# Refining a minibinder against a Treponema VapC toxin

The target was a VapC family toxin from a type II toxin-antitoxin system of Treponema, possibly a single domain of the protein. Its binding site was largely helical, with hydrophobic side chains bordered by polar and charged ones.

Target sequence: MEERNSPAAVVDASFMAAYFLGLFTGKETSREQGFSKAREAISAIVSQNGQFFVPNIFFYEMGNILHTATHKRITKTERHEIEYDLFELPIVIDGNCDTALMMRIQEFADTYSLSFYDASYLELSGRLQLPLLTFDSALENASRTEGVQKRTSRKN

Starting minibinder, 70 residues: EIKRFKDDEELRELAEKYRAKLSKALKKGDEEGVMRIMRELREELKGKGYSITFFIYVIEVIKELLKEEQ

Backbone model:
């Protein structure tokens, strides 16, 4: 099996949103620290011609985050600019959810006490063997634990 | 992507212009100024037809040049 030469990651919506909202807001928010981390991780992937992988729910979540931020943190014009730039990023959307995928996501959600939608990111990260970019500590911890369990199982 | 900067004098001049602006703002600890300068670069690159991915690449190049100054 050939190794991937370009970097790649699964990214959740709040992580990607921190990049864009941080770039456009002029007021200090609790998300200032999130912007710095998001910028570094996103830039590392993009500058090396990498890709982001997301489950189907990602763009609905992004749409909701940007809608909610309009007239609070950003203007409608700034939202349109963010949307334009978001669509230019190298984002690969996962296939449609079938019965097998739904059952795998439920297993992760049950195992790690995650919402079904959070577990969809974990499942994708595991299936593609890619790091998961998230600010959610529960999801981050689940991703790390899943990686360790896979390595232990393969050794046997 | 780095090779493009060697072959395009206009892009090299643009990168140096923004490197100088960012260096000055960083020395002052002007975080709001840094963000404003980054947005200005994005707008100028967009006006020239460049994508967000190219903007991100240019920022990384500028970061490396700034590291070499320190």
């Amino acid at each position: 099996m050939e190794e991937r030469n370009s970097p790649a990651a699964v990214v959740d919506a709040s992580f990607m949103a921190a990049y864009f909202l941080g770039l456009f807001t002029g007021k200090e928010t609790s998300r200032e620290q999130g912007f710095s981390k998001a910028r570094e991780a996103i830039s590392a992937i993009v500058s090396q011609n990498g890709q982001f992988f997301v489950p189907n729910i990602f763009f609905y979540e992004m749409g909701n985050i940007l809608h909610t931020a309009t007239h609070k943190r950003i203007t409608k014009t700034e939202r349109h600019e963010i949307e334009y730039d978001l669509f230019e990023l190298p984002i690969v959307i996962d296939g449609n959810c079938d019965t097998a995928l739904m059952m795998r996501i439920q297993e992760f959600a049950d195992t790690y006490s995650l919402s079904f939608y959070d577990a969809s990111y974990l499942e994708l990260s595991g299936r593609l063997q890619l790091p998961l970019l998230t600010f959610d500590s529960a999801l981050e911890n689940a991703s790390r634990t899943e990686g360790v369990q896979k390595r232990t199982s393969r050794k046997n | 992507e780095i090779k493009r900067f060697k072959d395009d004098e206009e892009l090299r001049e643009l990168a140096e212009k923004y490197r100088a602006k960012l260096s000055k703002a960083l020395k002052k600890g002007d975080e709001e100024g840094v963000m404003r300068i980054m947005r200005e670069l994005r707008e100028e690159l967009k006006g020239k037809g460049y994508s967000i991915t190219f903007f991100i690449y240019v920022i990384e190049v500028i970061k490396e040049l700034l590291k070499e100054e320190q």

Every structure and outcome described here was computed, and none was measured.

The binder engaged the site with two helices. Helix 3 lay against target L23, F24 and F35 and reached the acidic target residues E81, D85 and E88. Helix 4 covered target Y19, S43, V46, S47 and L89 and passed close to target R39. Each candidate below was built from, and compared with, the best design up to that point, called the reference.

## K46R

Set against the starting design, K46R was predicted to be better. The lysine, on binder helix 3, had only grazed target E81 and D85, whereas the arginine rested against E81 and formed salt bridges with both. Its longer reach and broad guanidinium group probably let it span the two carboxylates. This candidate became the reference.

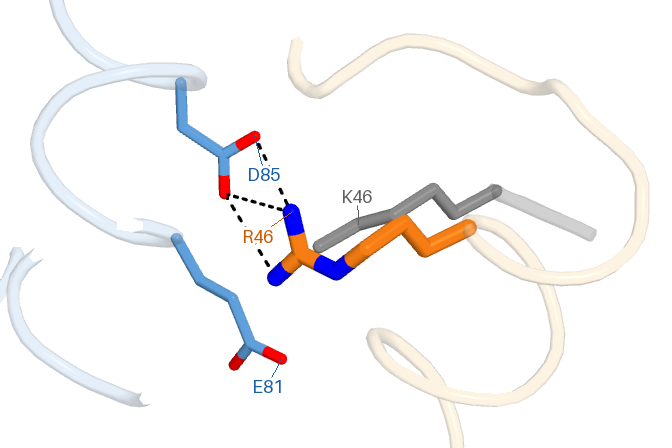
K46R beside target E81 and D85, with the old side chain in gray, the new one in orange and target residues in blue. Throughout, dashed lines are the polar contacts of just the one model drawn; only those that persist from model to model count as bonds in the text.

## R42W and K63R

Modeling suggested that, upon R42W and K63R, the binder lost much of its affinity, and no reliable complex emerged. Binder R42 on helix 3 had formed a salt bridge with target D85, which tryptophan could not reproduce. On helix 4, K63R kept a positive charge next to target R39. The two effects could not be separated, and neither replacement was kept.

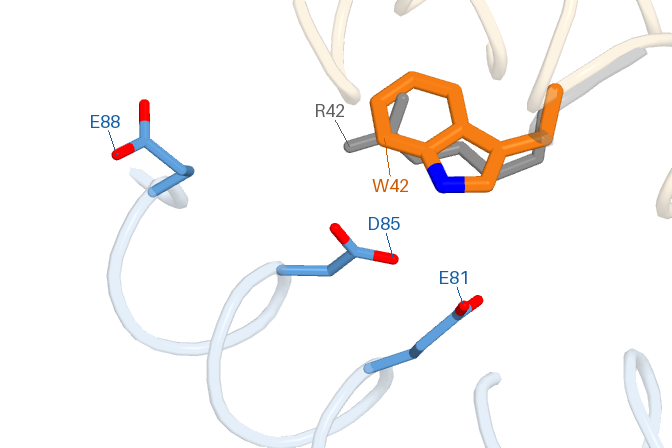
R42W with target E81, D85 and E88.

## I56V

I56V was computed to be strongly unfavorable, leaving the binder's placement uncertain, and was discarded. The isoleucine on helix 4 had nestled against target Y19, S43 and V46. Valine is only one carbon smaller, so the size of the loss suggested that this spot needed to be closely filled.

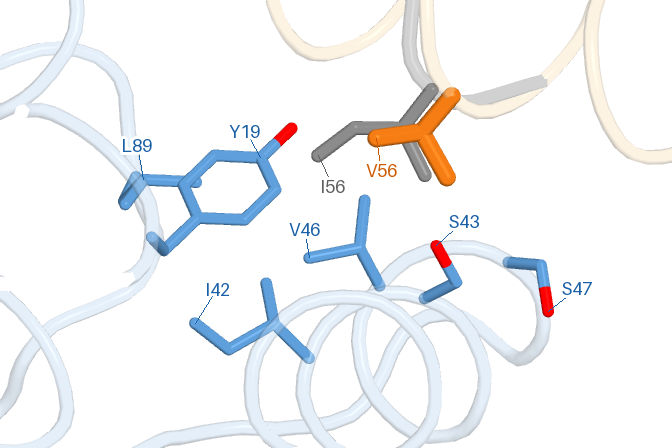
I56V among target Y19, I42, S43, V46, S47 and L89.

## R39H

Compared with the reference, R39H on binder helix 3 was predicted to be about equivalent. Histidine preserved the arginine's hydrogen bond to the backbone of target L23 and its packing against target F24. Binder residues 38 and 39 stopped packing against L23, while binder M35 picked up target G22, K27 and E28. These shifts may have offset each other, and the reference kept its arginine.

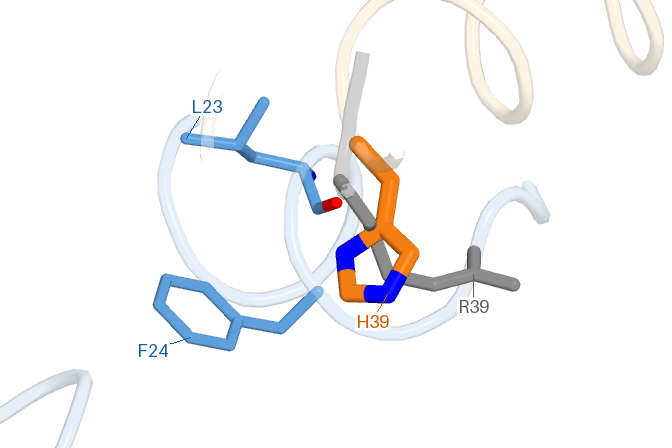
Binder R39H next to target L23 and F24.

## R42Y and E60K

With R42Y and E60K, modeled affinity fell sharply, and the pair was dropped. In the reference, binder R42 paired with target D85, and binder E60 on helix 4 touched target S43. One replacement removed a charge and the other reversed one. Either could have been responsible, and there was no dependable structure to inspect.

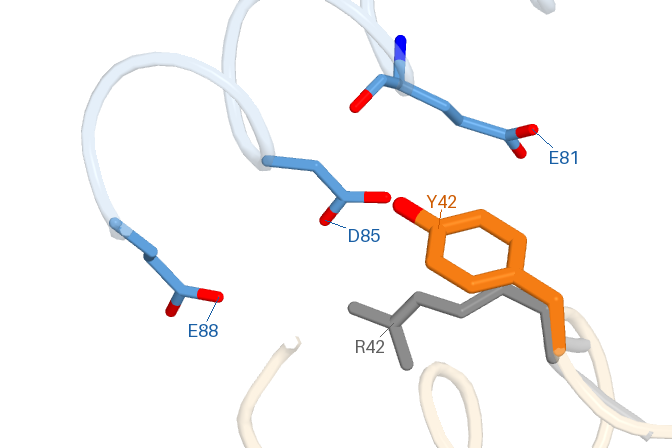
R42Y laid onto the earlier design's pose, with target E81, D85 and E88.

## R39G

For binding to the target, R39G was predicted to be highly unfavorable and was rejected. Glycine removed the side chain that had covered target L23 and F24 and hydrogen-bonded to the L23 backbone. It may also have loosened helix 3. No convincing binding mode remained.

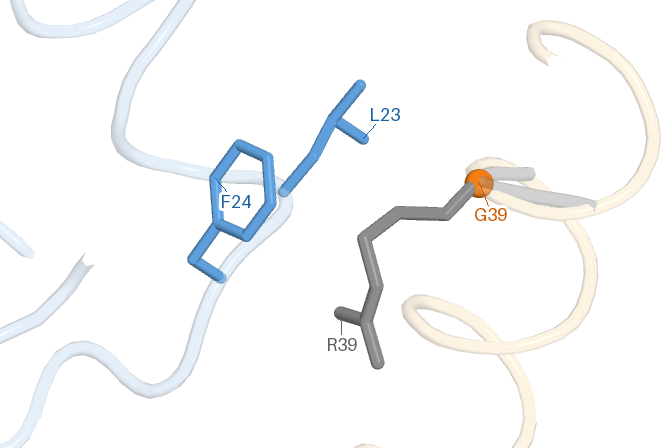
Binder R39G superimposed on the earlier design's pose, near target L23 and F24.

## E60K

On its own, E60K was predicted to be far worse than the reference, with no settled interface, and was not retained. Binder E60 had lain against target S43, about a helical turn from where binder K63 approached target R39. A lysine plausibly added repulsion to an already positive neighborhood. This replacement alone could have accounted for the loss seen when it accompanied R42Y.

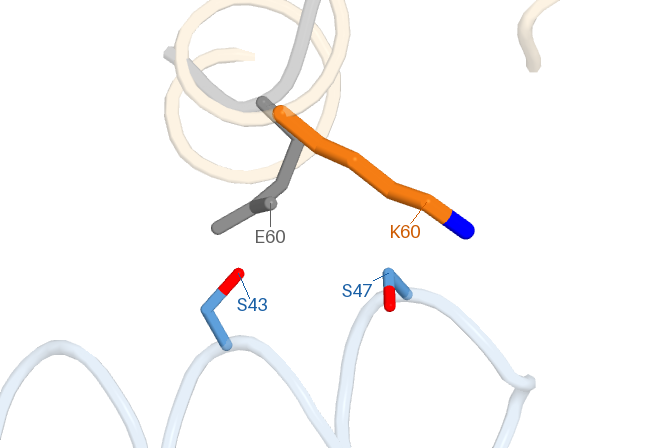
E60K facing target S43 and S47.

## R39W and I52P

Modeling indicated a large loss of affinity upon R39W and I52P, and the candidate, which could not be placed reliably, was set aside. Tryptophan put a rigid, bulky ring where binder R39 had fitted against target L23 and F24. Binder I52 on helix 4 had contacted target D85, E88 and L89, with a backbone hydrogen bond to E88. Proline lacks an amide hydrogen and restricts the backbone, so both replacements were plausible causes.

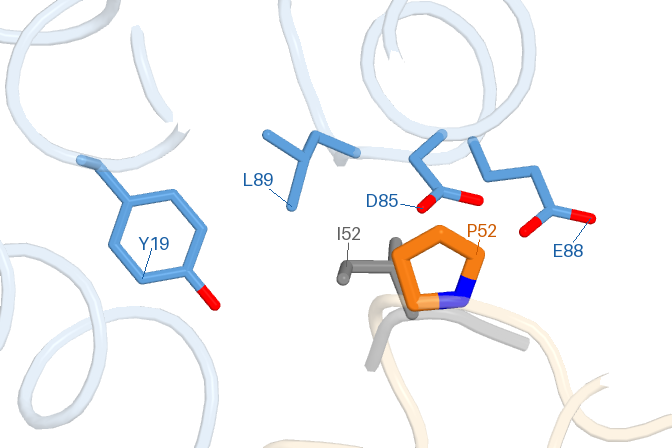
I52P laid onto the earlier design's pose, with target Y19, D85, E88 and L89.

## R39V

R39V was computed to be very unfavorable, gave no trustworthy complex and was not kept. Although target L23 and F24 are hydrophobic, valine was probably too short to cover them, and it could not hydrogen-bond to the target backbone. Together with the tolerance of histidine, this hinted that binder position 39 needed both reach and a well-placed donor.

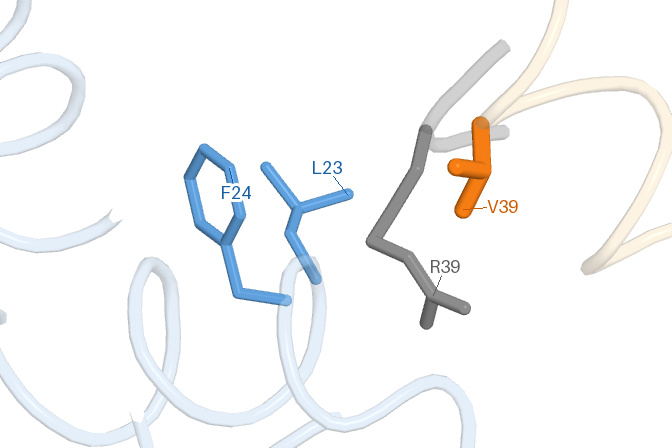
Binder R39V beside target L23 and F24.

## R46K and T53N

Relative to the reference, R46K with T53N was predicted to be far worse, and the candidate was discarded with its binding mode unresolved. R46K gave up the arginine that bridged target E81 and D85, while T53N put a polar amide on helix 4 where threonine had met target V46. Since the starting design had formed an interface with K46, the asparagine was the likelier reason that none could be defined here.

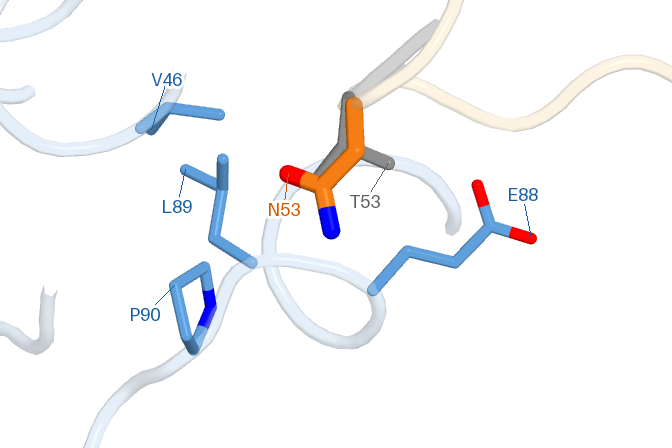
T53N overlaid on the earlier design's pose, with target V46, E88, L89 and P90.

## R46M and I56V

Upon R46M and I56V, the binder was expected to lose much of its affinity, and the reference stood. Methionine could not form the salt bridges to target E81 and D85, and valine offered less bulk to target Y19, S43 and V46. No credible complex was found, but I56V alone had already had that effect, so the cost of R46M remained unknown.

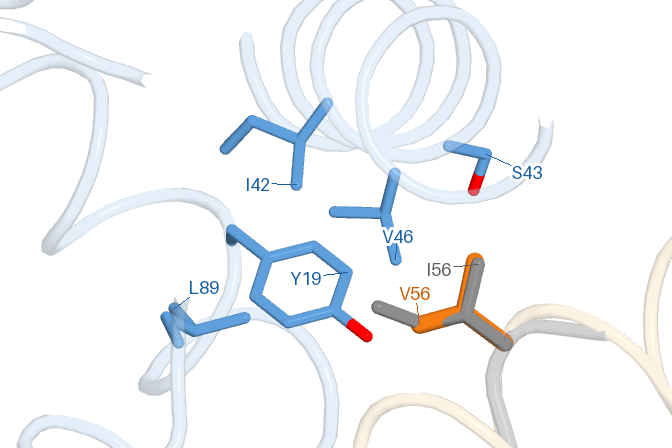
I56V laid onto the earlier design's pose, among target Y19, I42, S43, V46 and L89.

## K63Y

K63Y was predicted to be favorable and was carried forward. The lysine on helix 4 had held a positive charge near target R39, whereas the tyrosine packed against that arginine, probably exchanging repulsion for a useful contact. On helix 3, the binder's own R39 gained a salt bridge to target E78 and a hydrogen bond to the backbone of target F24. Binder M35 reached target G22, and binder M38 lost touch with target L23.

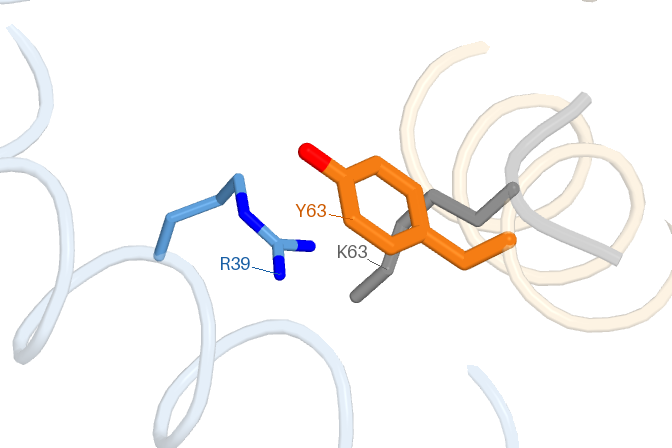
K63Y alongside target R39.

## R42Y

Against the reference that now carried Y63, R42Y alone was predicted to be far worse and was not adopted. It removed the salt bridge from binder R42 to target D85, and the binder no longer had a clear position on the target. In this background, tyrosine apparently could not make up for the lost charge pair.

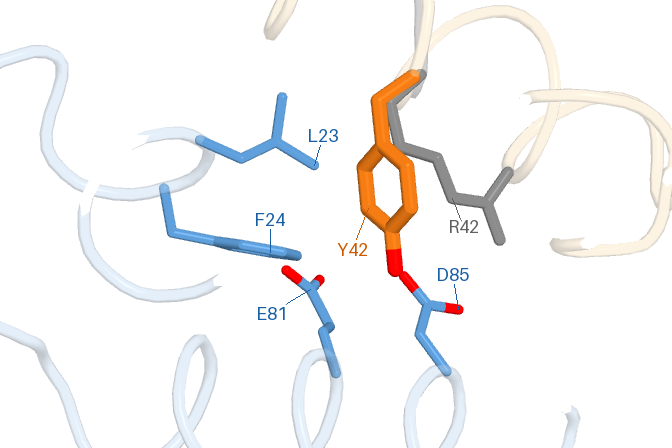
R42Y superimposed on the earlier design's pose, with target L23, F24, E81 and D85.

## M35I and R42Y

Modeling suggested that the binder lost affinity upon M35I and R42Y, so the reference was unchanged. Binder Y42 lay against target L23, F24 and D85 and hydrogen-bonded to D85. Binder I35, also on helix 3, kept the methionine's contacts with target G26, K27, E28 and F35, but not G22. Although binder R39 gained a salt bridge to target E81, binder E60 lost its links to target R39 and S43, which may have outweighed the gains.

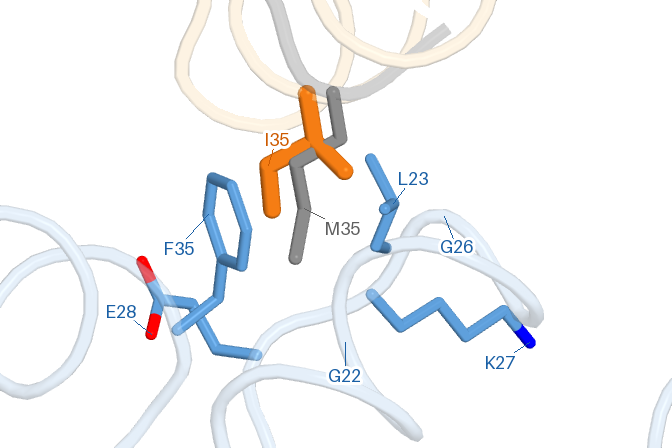
M35I with target G22, L23, G26, K27, E28 and F35.

## V34A and M35I

V34A with M35I was computed to be favorable, and both entered the reference. Binder position 34 on helix 3 made no lasting contact with the target as either valine or alanine. Binder I35 held on to target G26, E28 and F35 but released G22 and K27. Binder E32 now touched K27, and binder R39 added a salt bridge to target E81. The pair may have let helix 3 seat itself better, though neither replacement was tested alone.

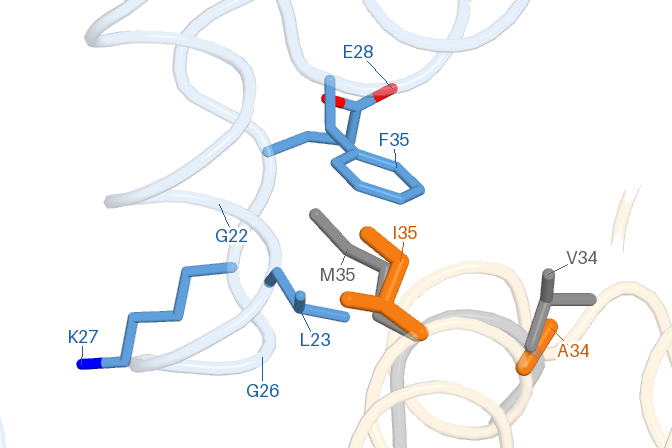
M35I and V34A, shown with target G22, L23, G26, K27, E28 and F35.

## D7E and R42Y

Compared with the reference, D7E with R42Y was predicted to be better, and both were kept. Binder position 7, on helix 1, had no stable target contact before or after. Binder Y42 traded the salt bridge to target D85 for a hydrogen bond and packed against target L23, F24 and D85. Binder E31 gained a salt bridge to target R31, and binder E32 a hydrogen bond to the backbone of target E28. The bridge from binder R39 to target E81 and the backbone bond from binder I52 to target E88 were lost.

Tyrosine seemed suited to this border between hydrophobic and acidic surfaces, yet it had made the same contacts in the weaker candidate with M35I and R42Y. Only V34A and D7E distinguished the two, so the surrounding sequence appeared to matter in a way that the tyrosine's contacts did not explain.

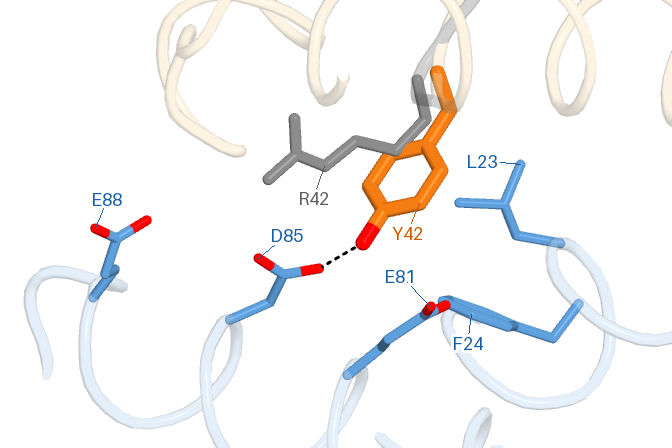
R42Y among target L23, F24, E81, D85 and E88.

## R39K

Upon R39K, modeled affinity dropped steeply, no reliable interface remained, and the arginine was retained. Binder R39 had covered target L23 and F24, hydrogen-bonded to the F24 backbone and paired with target E78. Lysine preserved the charge, but presumably could not do all these jobs without the flat, multi-donor guanidinium group.

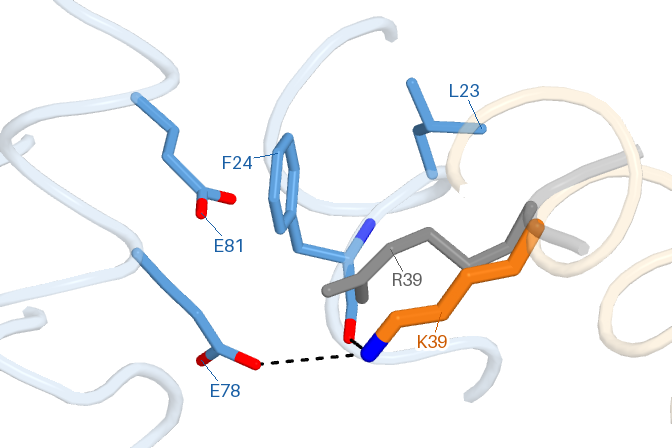
Binder R39K with target L23, F24, E78 and E81.

## E1M and R39K

E1M with R39K was predicted to be strongly unfavorable, yielded no dependable complex and was rejected. Binder E1 sat in a loop without steady target contact. The loss of the arginine's interactions with target L23, F24 and E78 was the likely cause, since R39K alone had fared similarly.

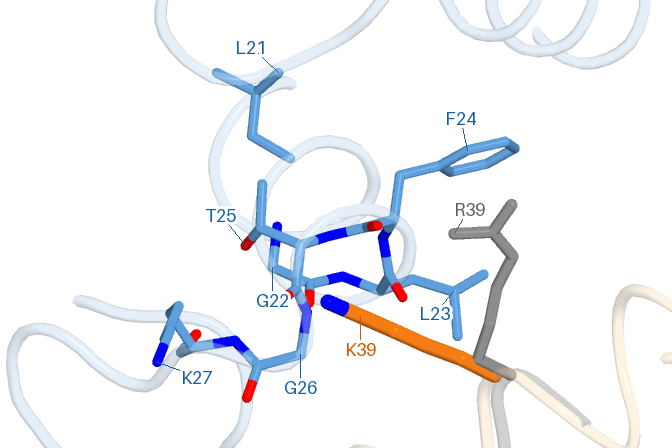
Binder R39K laid onto the earlier design's pose, beside target residues L21 through K27.

## The resulting design

The best design overall came from the candidate that added D7E and R42Y. It carried D7E, V34A, M35I, R42Y, K46R and K63Y, had a confidently modeled interface, and was predicted to be far better than the starting design.

Final sequence: EIKRFKEDEELRELAEKYRAKLSKALKKGDEEGAIRIMRELYEELRGKGYSITFFIYVIEVIYELLKEEQ

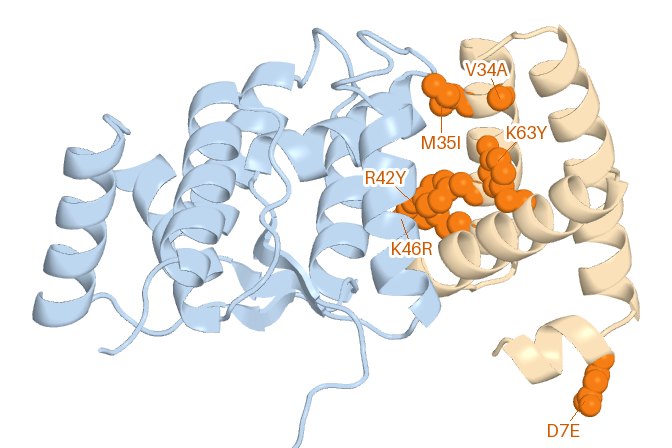
The final complex, with the target in pale blue, the binder in pale orange and the side chains that differ from the start as orange spheres.

## What this target wanted from a binder

On binder helix 3, the predictions favored arginine at position 46, facing the acidic patch around target E81, and arginine at position 39, combining packing on target L23 and F24 with polar bonds. Histidine was tolerated at 39 in an early background, but glycine, valine and lysine were not. Position 42 called for a partner for target D85: arginine served, and tyrosine came out ahead only alongside binder E7, A34 and I35. Binder position 35 held a hydrophobic side chain against target F35 and the loop around target G26.

On binder helix 4, the predictions favored the full bulk of isoleucine at 56, glutamate at 60 near target S43 and R39, and tyrosine at 63 against target R39. Binder I52 and T53, which met target L89 and V46 respectively, seemed best left in place, although each was replaced only as part of a pair.

The changes to avoid, by these predictions, were positive charge at binder positions 60 and 63, a smaller side chain at 56, and any replacement at 39 that kept only the charge or only the hydrophobic character of arginine.